# Nanobody substitutions against an XRE family regulator

The target was a DNA-binding XRE family transcriptional regulator from Anaeroplasma bactoclasticum.

Target sequence: MRAGTISSIFIGQRIKDLRKNNNETIKDLSKVLNVSEATIYSWEAGQRIPRLELLVNICNKYHVSLDSFVFYEN

Starting nanobody, numbered sequentially: QVQLVESGGGLVQAGGSLRLSCAASGITSSRTAMAWYRQDPGKQRALVARILSDGSAFYDDSVKGRFTISRDNAKNTVHLQMNSLKPEDTAVYYCNAYDFSVPKFYWGQGTQVTVSS

A model of the two together, with the target as the first chain:
């Protein structure tokens, strides 16, 4: 089975879903990851993808695999 | 329509065991994380354990060594083996799934676990 593709929209939706499910505000997540609230907004809107280090930190924080978090199957 | 159906809750004495089961139907993606949450009255649901599609598991510190989460990858069924139960484990336990492909969280209706001393 081939690996999926990457979608900034799906990554953003997953960040938002995981954050809200953990009862966290954008401000809460920005403090944990040491990034601006504007950066979190841009990720969740699908405008930018977090750099790899931050993707790993997000996945470790929410206890999800990087594979499931970043890939979208067509 | 995605449905999560919990079973296995009930009343048990402290030191006893229960096995919770959750059957998921309608999930079409192999990229689904399954979890158990608990809810105390007046509080938000809290993660107890999560299991990924590859079988790796995370546990809240309060249940490590006592609870074991497992899944049947082929059927999207998840279990929580609860050993050495304490009165403070009393709560409503919810099955939870996150389908990364949608993406979306799904919740069951909950099953009551009551541990008497």
């Amino acid at each position: 089975m081939r690996a999926g593709t990457i979608s900034s929209i799906f990554i953003g939706q997953r960040i938002k879903d995981l954050r809200k499910n953990n009862n966290e505000t954008i401000k809460d997540l920005s403090k944990v990851l040491n990034v601006s609230e504007a950066t979190i907004y841009s990720w969740e809107a699908g405008q930018r993808i977090p750099r790899l280090e931050l993707l790993v930190n997000i996945c470790n924080k929410y206890h999800v695999s990087l594979d499931s978090f970043v890939f979208y199957e067509n | 329509q995605v449905q999560l159906v919990e079973s296995g809750g009930g009343l048990v004495q402290a030191g006893g065991s229960l096995r919770l089961s959750c059957a998921a139907s309608g999930i079409t993606s192999s990229r689904t994380a399954m979890a158990w949450y608990r809810q105390d009255p007046g509080k938000q649901r809290a993660l107890v354990a999560r299991i990924l599609s590859d079988g790796s598991a995370f546990y809240d510190d309060s249940v490590k060594g006592r609870f074991t989460i497992s899944r049947d990858n082929a059927k999207n069924t998840v279990h929580l083996q609860m050993n050495s139960l304490k009165p403070e484990d009393t709560a409503v336990y919810y099955c939870n799934a996150y389908d990364f492909s949608v993406p979306k969280f799904y919740w069951g209706q909950g099953t009551q676990v009551t541990v008497s001393s």

All structures and changes in binding described here were predicted by computation, and none was measured.

## 1. Phe58→Met/Ser101→Asp

In the starting nanobody, Phe58 of CDR2 rested against target His63, while Ser101 of CDR3 grazed target Phe10, Arg14 and Tyr72. Replacing both made the modelled interaction much weaker. The mutant could not be placed reliably on the target, leaving no contacts to show which substitution was responsible. The starting sequence remained the working design.

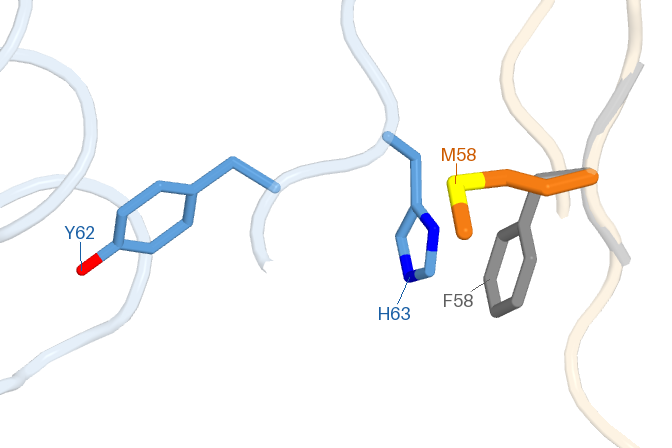
Phe58→Met overlaid on the earlier pose near target Tyr62 and His63, with the old side chain gray, the new one orange and target residues blue. Each close-up shows one of several predicted models, with close polar atoms joined by dashes; only those that persist from model to model count as bonds in the text.

## 2. Ser101→Ile

This mutant changed only Ser101, exchanging a small polar residue on the fringe of the interface for a branched hydrocarbon. The modelled interaction weakened, and serine stayed. Ile101 lay against target Tyr72 and Glu73, and a hydrogen bond to target Asn23 shifted from framework Gln44 to the backbone of neighbouring Arg45. A nonpolar side chain may be a poor partner for the charged end of this target loop, even when it adds contact.

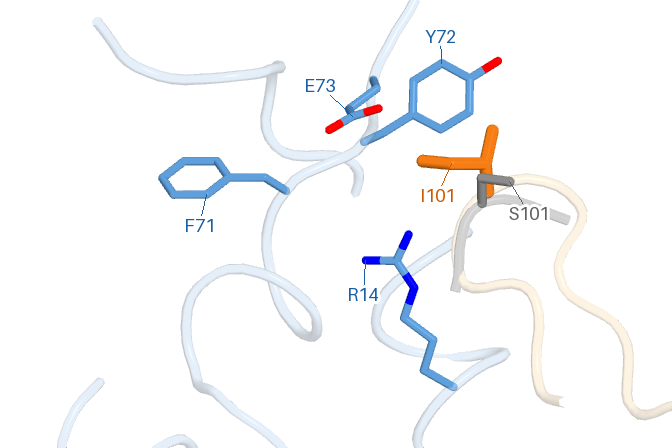
Ser101→Ile beside target Arg14, Phe71, Tyr72 and Glu73.

## 3. Arg31→Thr/Phe58→Tyr

Arg31 in CDR1 formed a salt bridge with target Glu73, and Phe58 leaned on target His63. Together the substitutions strengthened the modelled interaction, and this mutant became the working design.

Tyr58 kept the ring contact with target His63, whereas Thr31 gave up the salt bridge and only brushed target Arg2. The contacts do not explain the gain, and neither substitution can be credited alone, but the salt bridge was evidently dispensable. Exposed ion pairs often contribute little because water competes for both partners.

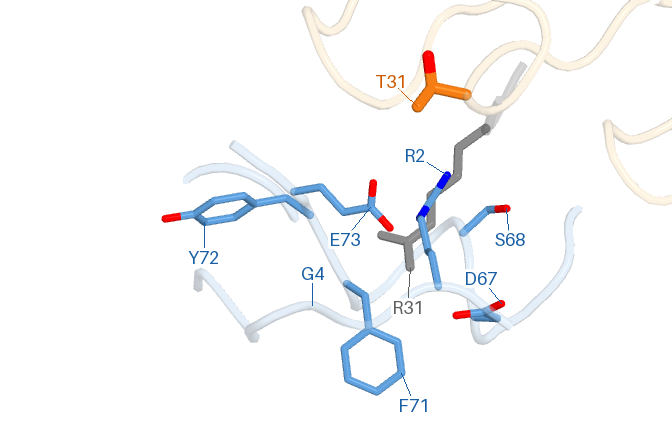
Arg31→Thr with nearby target residues, including Arg2, Asp67, Ser68 and Glu73.

## 4. Phe105→Met

Phe105 in CDR3 lay across Asp17, Leu18 and Asn21 on a target helix. With methionine there, the modelled interaction was far weaker, so the substitution was dropped. Met105 retained only target Asn21, although the binder's Tyr98 picked up target Leu18. A flexible chain probably covers this helical face less well than a flat, rigid ring.

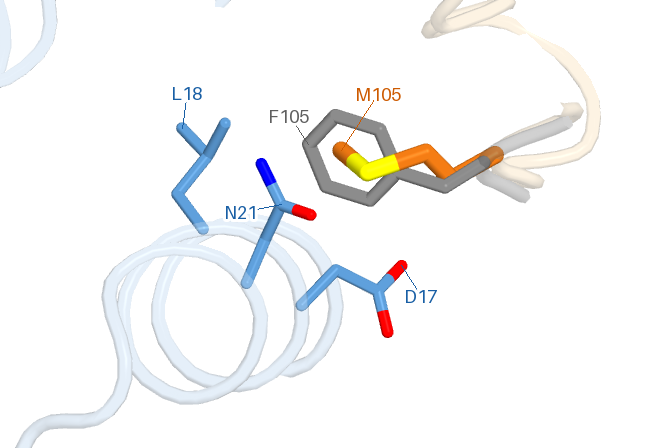
Phe105→Met alongside target Asp17, Leu18 and Asn21.

## 5. Leu52→Ile/Phe100→Trp

Leu52 in CDR2 touched target Val64 and Ser65. Phe100 in CDR3 sat among target Arg14, Val64, Ser68 and Phe69, its backbone hydrogen-bonded to that arginine. The double mutant gave a much weaker modelled interaction and was set aside. No dependable binding arrangement emerged. Tryptophan may have been too bulky for the site, though the altered branching at position 52 could also have contributed.

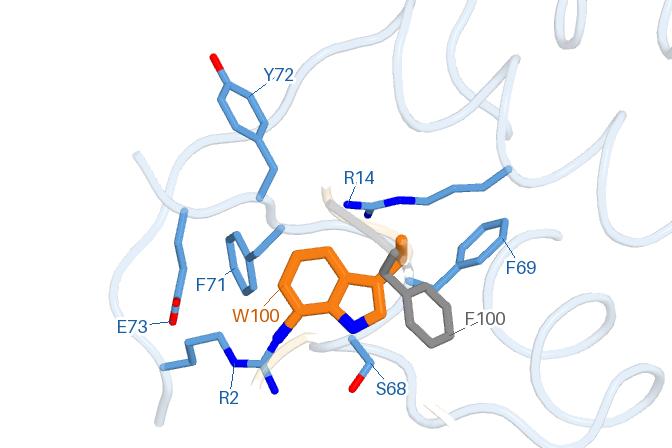
Phe100→Trp amid target residues including Arg14, Ser68 and Phe69.

## 6. Pro103→Asn/Lys104→Asn

Further along CDR3, Pro103 rested on target Gln13 and Arg14, and Lys104 just reached target Asp17. Turning both into asparagine weakened the modelled interaction greatly, and neither change was kept. The mutant's position was too uncertain to read contacts from. Losing proline might have loosened the loop, and losing lysine removed a positive charge near an acidic residue, but these effects could not be separated.

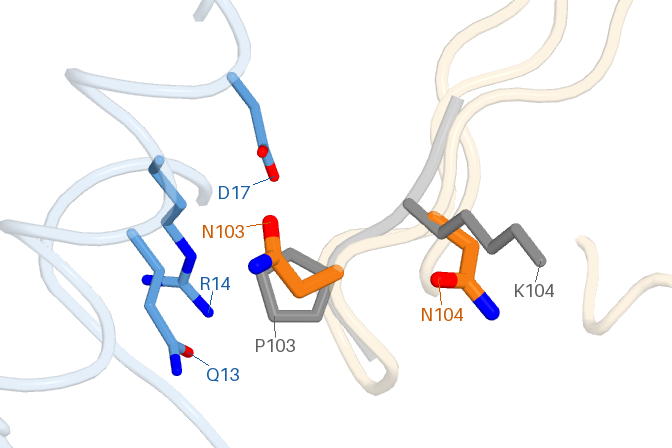
Pro103→Asn/Lys104→Asn superimposed on the earlier pose, with target Gln13, Arg14 and Asp17.

## 7. Phe100→Tyr

This substitution added a hydroxyl to the CDR3 ring lodged between target Arg14, Val64, Ser68 and Phe69. The modelled interaction became far weaker, and phenylalanine was retained. With no trustworthy placement, the cause remained open. One possibility is that a hydroxyl is costly to strip of water beside the target's nonpolar valine and phenylalanine.

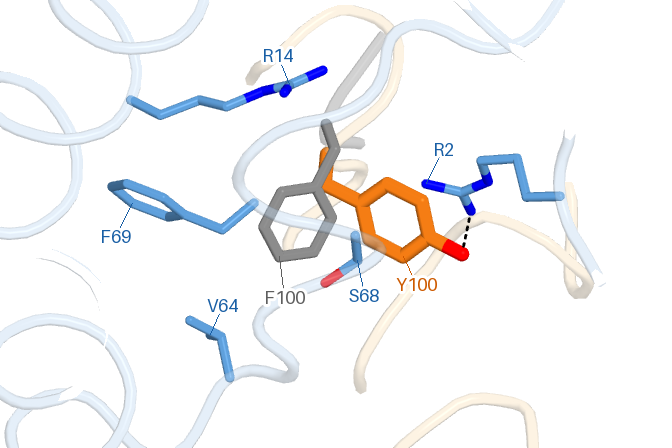
Phe100→Tyr with target Arg2, Arg14, Val64, Ser68 and Phe69.

## 8. Ser101→Asn

In the working design, Ser101 made only glancing contact with target Phe10 and Arg14. Asparagine produced a stronger modelled interaction and was carried forward.

Asn101 settled against target Tyr72 and hydrogen-bonded to the backbone of target Glu73. Isoleucine had reached the same loop and weakened predicted binding, so reach alone seemed insufficient. The likelier advantage was an amide that could both span the gap and satisfy a polar backbone group.

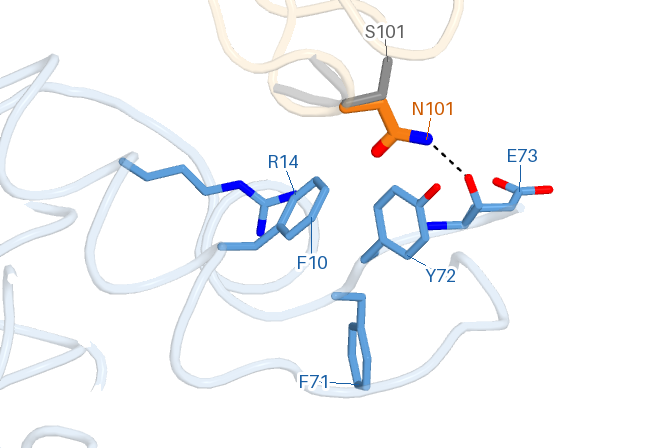
Ser101→Asn near target Phe10, Arg14, Phe71, Tyr72 and Glu73.

## 9. Ala33→Asp/Arg50→Lys

Ala33 in CDR1 had no consistent contact with the target, and Arg50 in CDR2 hydrogen-bonded to the backbone of target Tyr62. The modelled interaction grew stronger with this pair, and both joined the working design.

Lys50 bonded to the backbones of target Tyr62 and His63 and also lay against the histidine, while Asp33 skimmed target Val64. A lysine ammonium group plausibly suits the free carbonyls where a helix ends. Still, the substitutions arrived together, so the share due to each is unknown.

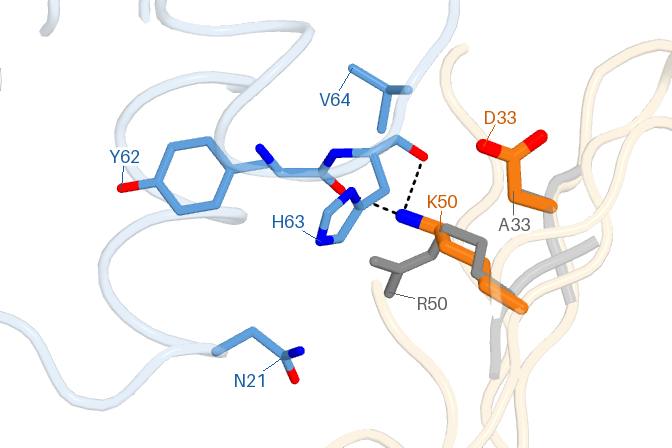
Ala33→Asp/Arg50→Lys with target Asn21, Tyr62, His63 and Val64.

## 10. Phe100→Tyr/Phe105→Leu

Both CDR3 phenylalanines changed here: Phe100, which bridged target Arg14 and the patch around Phe69, and Phe105, which covered target Asp17, Leu18 and Asn21. The result was a weaker modelled interaction, and the working design stood.

Tyr100 preserved the contacts of phenylalanine, so tyrosine could fit, at least in this background. Leu105 lost target Leu18, which the binder's Tyr98 again took up. Reduced coverage of the helix may have mattered, as may the hydroxyl at 100. The contacts do not explain why this pair cost less than Phe100→Tyr alone had earlier.

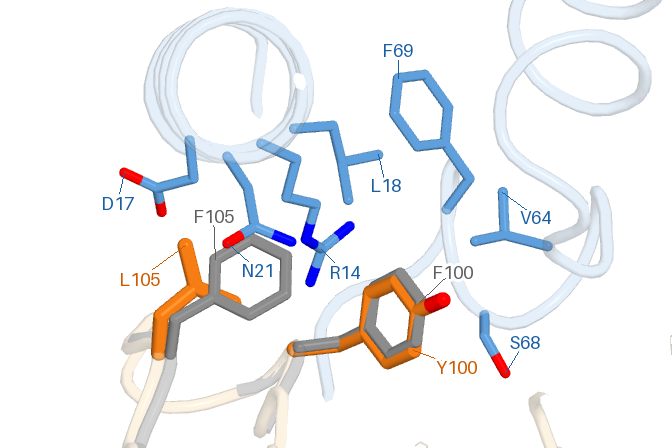
Phe100→Tyr/Phe105→Leu facing target residues including Arg14, Leu18, Asn21, Val64 and Phe69.

## 11. Asn101→Tyr/Phe105→Ile

Asn101 touched target Tyr72 and Glu73 and bonded to the latter's backbone, while Phe105 lay on the target helix around Leu18. This mutant weakened the modelled interaction and was not adopted.

Tyr101 kept the loop contacts but bonded to the backbone of target Phe71 instead. Ile105 ceded target Leu18 to the binder's Tyr98, and Lys50 no longer rested on target His63. The recurring loss at position 105 suggested that aliphatic side chains cannot match the phenyl ring's span, although Tyr101 may have shared the blame.

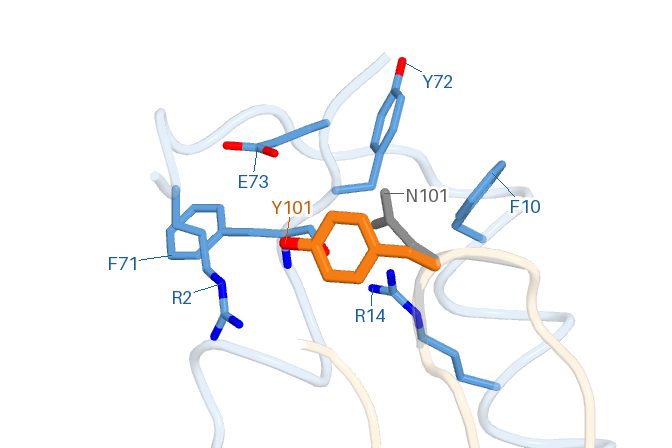
Asn101→Tyr among target residues including Phe71, Tyr72 and Glu73.

## 12. Asp33→Trp/Val102→Leu

Both original residues made only light contact, Asp33 with target Val64 and CDR3's Val102 with target Phe10. A much weaker modelled interaction followed, and the mutant was discarded.

Trp33 pressed against target Val64 and Ser68, Leu52 regained target Ser65, and Leu102 found no stable partner. Meanwhile the binder's Phe100 lost its packing with target Arg14, Val64 and Phe69. The large indole probably intruded on that ring's site, gaining contact at the expense of a more valuable one.

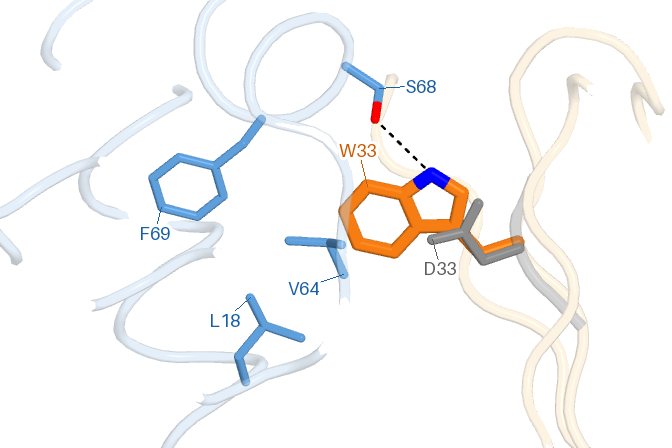
Asp33→Trp near target Leu18, Val64, Ser68 and Phe69.

## 13. Asp33→Trp/Phe105→Tyr

Here the replacement of Asp33, beside target Val64, was paired with a hydroxyl on Phe105, over target Asp17, Leu18 and Asn21. Again the modelled interaction was far weaker, leaving the working design unchanged.

Trp33 met target Val64 and Ser68 as before, while Phe100 lost target Phe69 and Lys50 stopped lying against target His63. Tyr105 missed target Leu18, so an aromatic ring alone did not secure that contact. Crowding at 33 and added polarity at 105 could both have contributed.

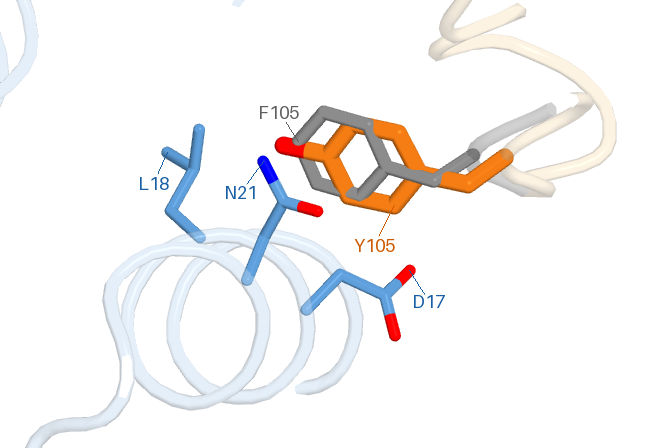
Phe105→Tyr beside target Asp17, Leu18 and Asn21.

## 14. Tyr98→Trp

Tyr98 in CDR3 lay against target Arg14 and Asp17 and hydrogen-bonded to the aspartate. Enlarging it to tryptophan sharply weakened the modelled interaction, and tyrosine stayed.

Trp98 still bonded to target Asp17 and touched target Arg14, Leu18 and Val64. The binder's Pro103 and Lys104 backbone also engaged that aspartate, and Leu52 reached target Ser65. Yet Phe100 lost its packing against target Arg14, Val64 and Phe69. Unseating this ring apparently outweighed all the additions.

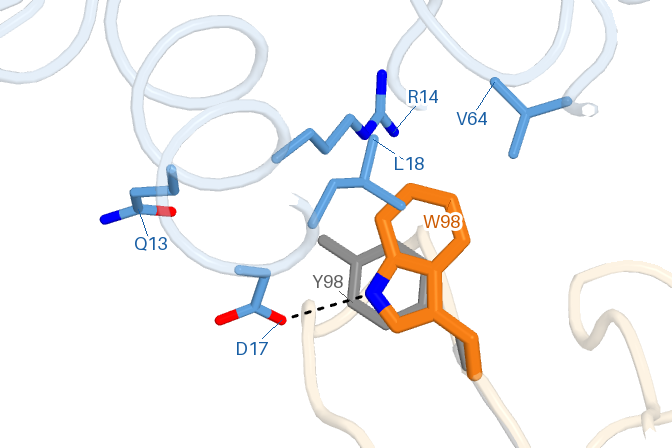
Tyr98→Trp with target Gln13, Arg14, Asp17, Leu18 and Val64.

## 15. Thr31→Ile/Ser53→Tyr

Thr31 lightly touched target Arg2, and Ser53 in CDR2 grazed target Arg2 and Ser68. With larger residues at both positions, the modelled interaction came out weaker, and neither was retained.

Ile31 reached target Met1, while Tyr53 hydrogen-bonded to target Asp67 and leaned on Ser68 next to it. The binder's Asn101, however, slipped off target Tyr72. The new peripheral contacts may have been worth less than the CDR3 fit they disturbed.

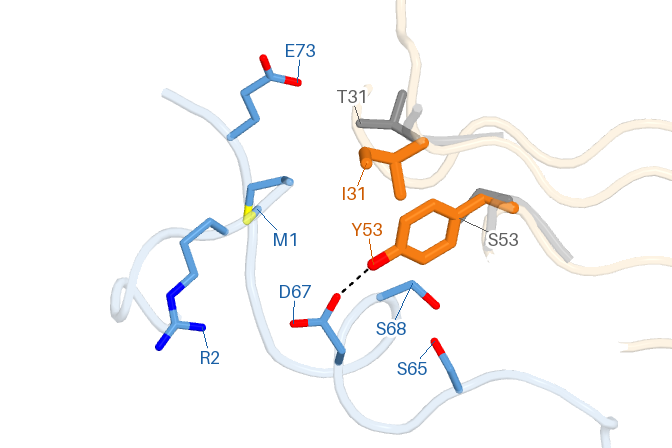
Thr31→Ile/Ser53→Tyr near target residues including Met1, Arg2, Asp67 and Ser68.

## 16. Tyr98→Phe

This substitution removed the hydroxyl from Tyr98, which had rested on target Arg14 and bonded to target Asp17. The modelled interaction weakened greatly, and the change was rejected.

Phe98 touched target Arg14, Asp17 and Leu18 but lacked the hydrogen bond, and Phe100 lost the same packing as in the Trp98 mutant. Since tryptophan had kept a bond to the aspartate and still fared badly, tyrosine's size and hydroxyl both seemed necessary to position the loop.

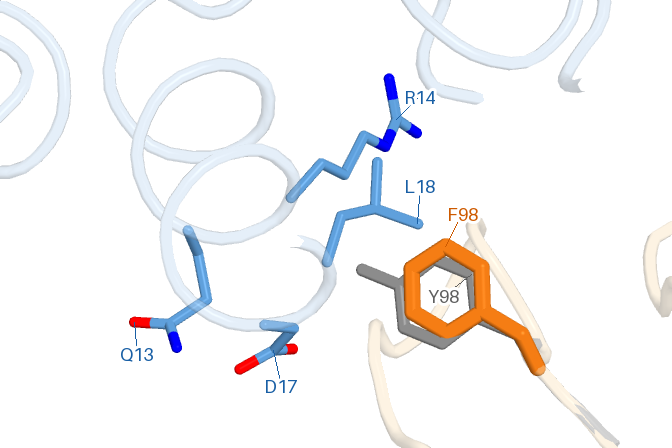
Tyr98→Phe beside target Gln13, Arg14, Asp17 and Leu18.

## 17. Phe105→Arg

Arginine replaced the CDR3 ring covering target Asp17, Leu18 and Asn21, bringing a positive charge near the aspartate. This left the modelled interaction far weaker, and phenylalanine remained. No reliable complex was predicted. Presumably any charge attraction failed to make up for the lost nonpolar surface over the target's leucine.

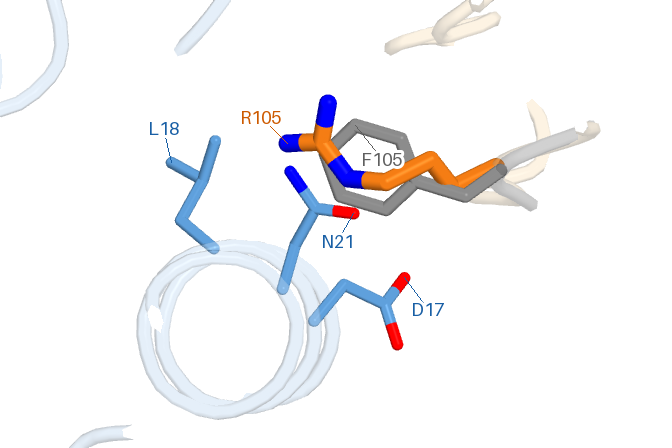
Phe105→Arg overlaid on the earlier pose, with target Asp17, Leu18 and Asn21.

## The final design and what the target wants

The best design was the mutant from trial 9, carrying Arg31→Thr/Ala33→Asp/Arg50→Lys/Phe58→Tyr/Ser101→Asn. Its modelled interaction was much stronger than the starting nanobody's, and its interface was predicted with confidence.

Final sequence: QVQLVESGGGLVQAGGSLRLSCAASGITSSTTDMAWYRQDPGKQRALVAKILSDGSAYYDDSVKGRFTISRDNAKNTVHLQMNSLKPEDTAVYYCNAYDFNVPKFYWGQGTQVTVSS

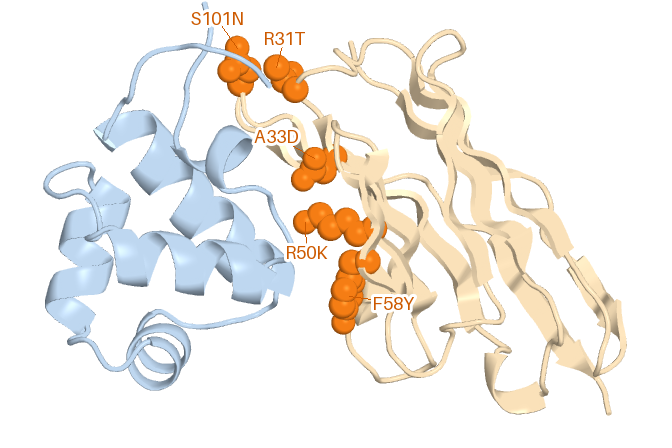
The whole final complex, with the target pale blue, the binder pale orange and side chains that differ from the start as orange spheres.

The predictions favored an aromatic core in CDR3: Tyr98 bonded to target Asp17, Phe100 seated among target Arg14, Val64, Ser68 and Phe69, and Phe105 spanning target Asp17, Leu18 and Asn21. Every mutant that altered one of these weakened predicted binding, even with closely related side chains. Pro103 and Lys104 also appeared worth keeping, though they were only changed together.

Around that core, the models favored polar side chains able to reach the target's backbone, namely Asn101 at target Glu73 and Lys50, introduced with Asp33, at target Tyr62 and His63. Leu52 and Tyr58 covered target Val64 and His63, and framework Tyr37 and Gln44 met target Asn21 and Asn23. A salt bridge from position 31 was not required.

The predictions disfavored isoleucine at binder position 101, tryptophan at 33 in both pairings tried, and joint enlargement of 31 and 53. Above all, added contacts did not improve predicted binding when they came with a loss of Phe100's packing.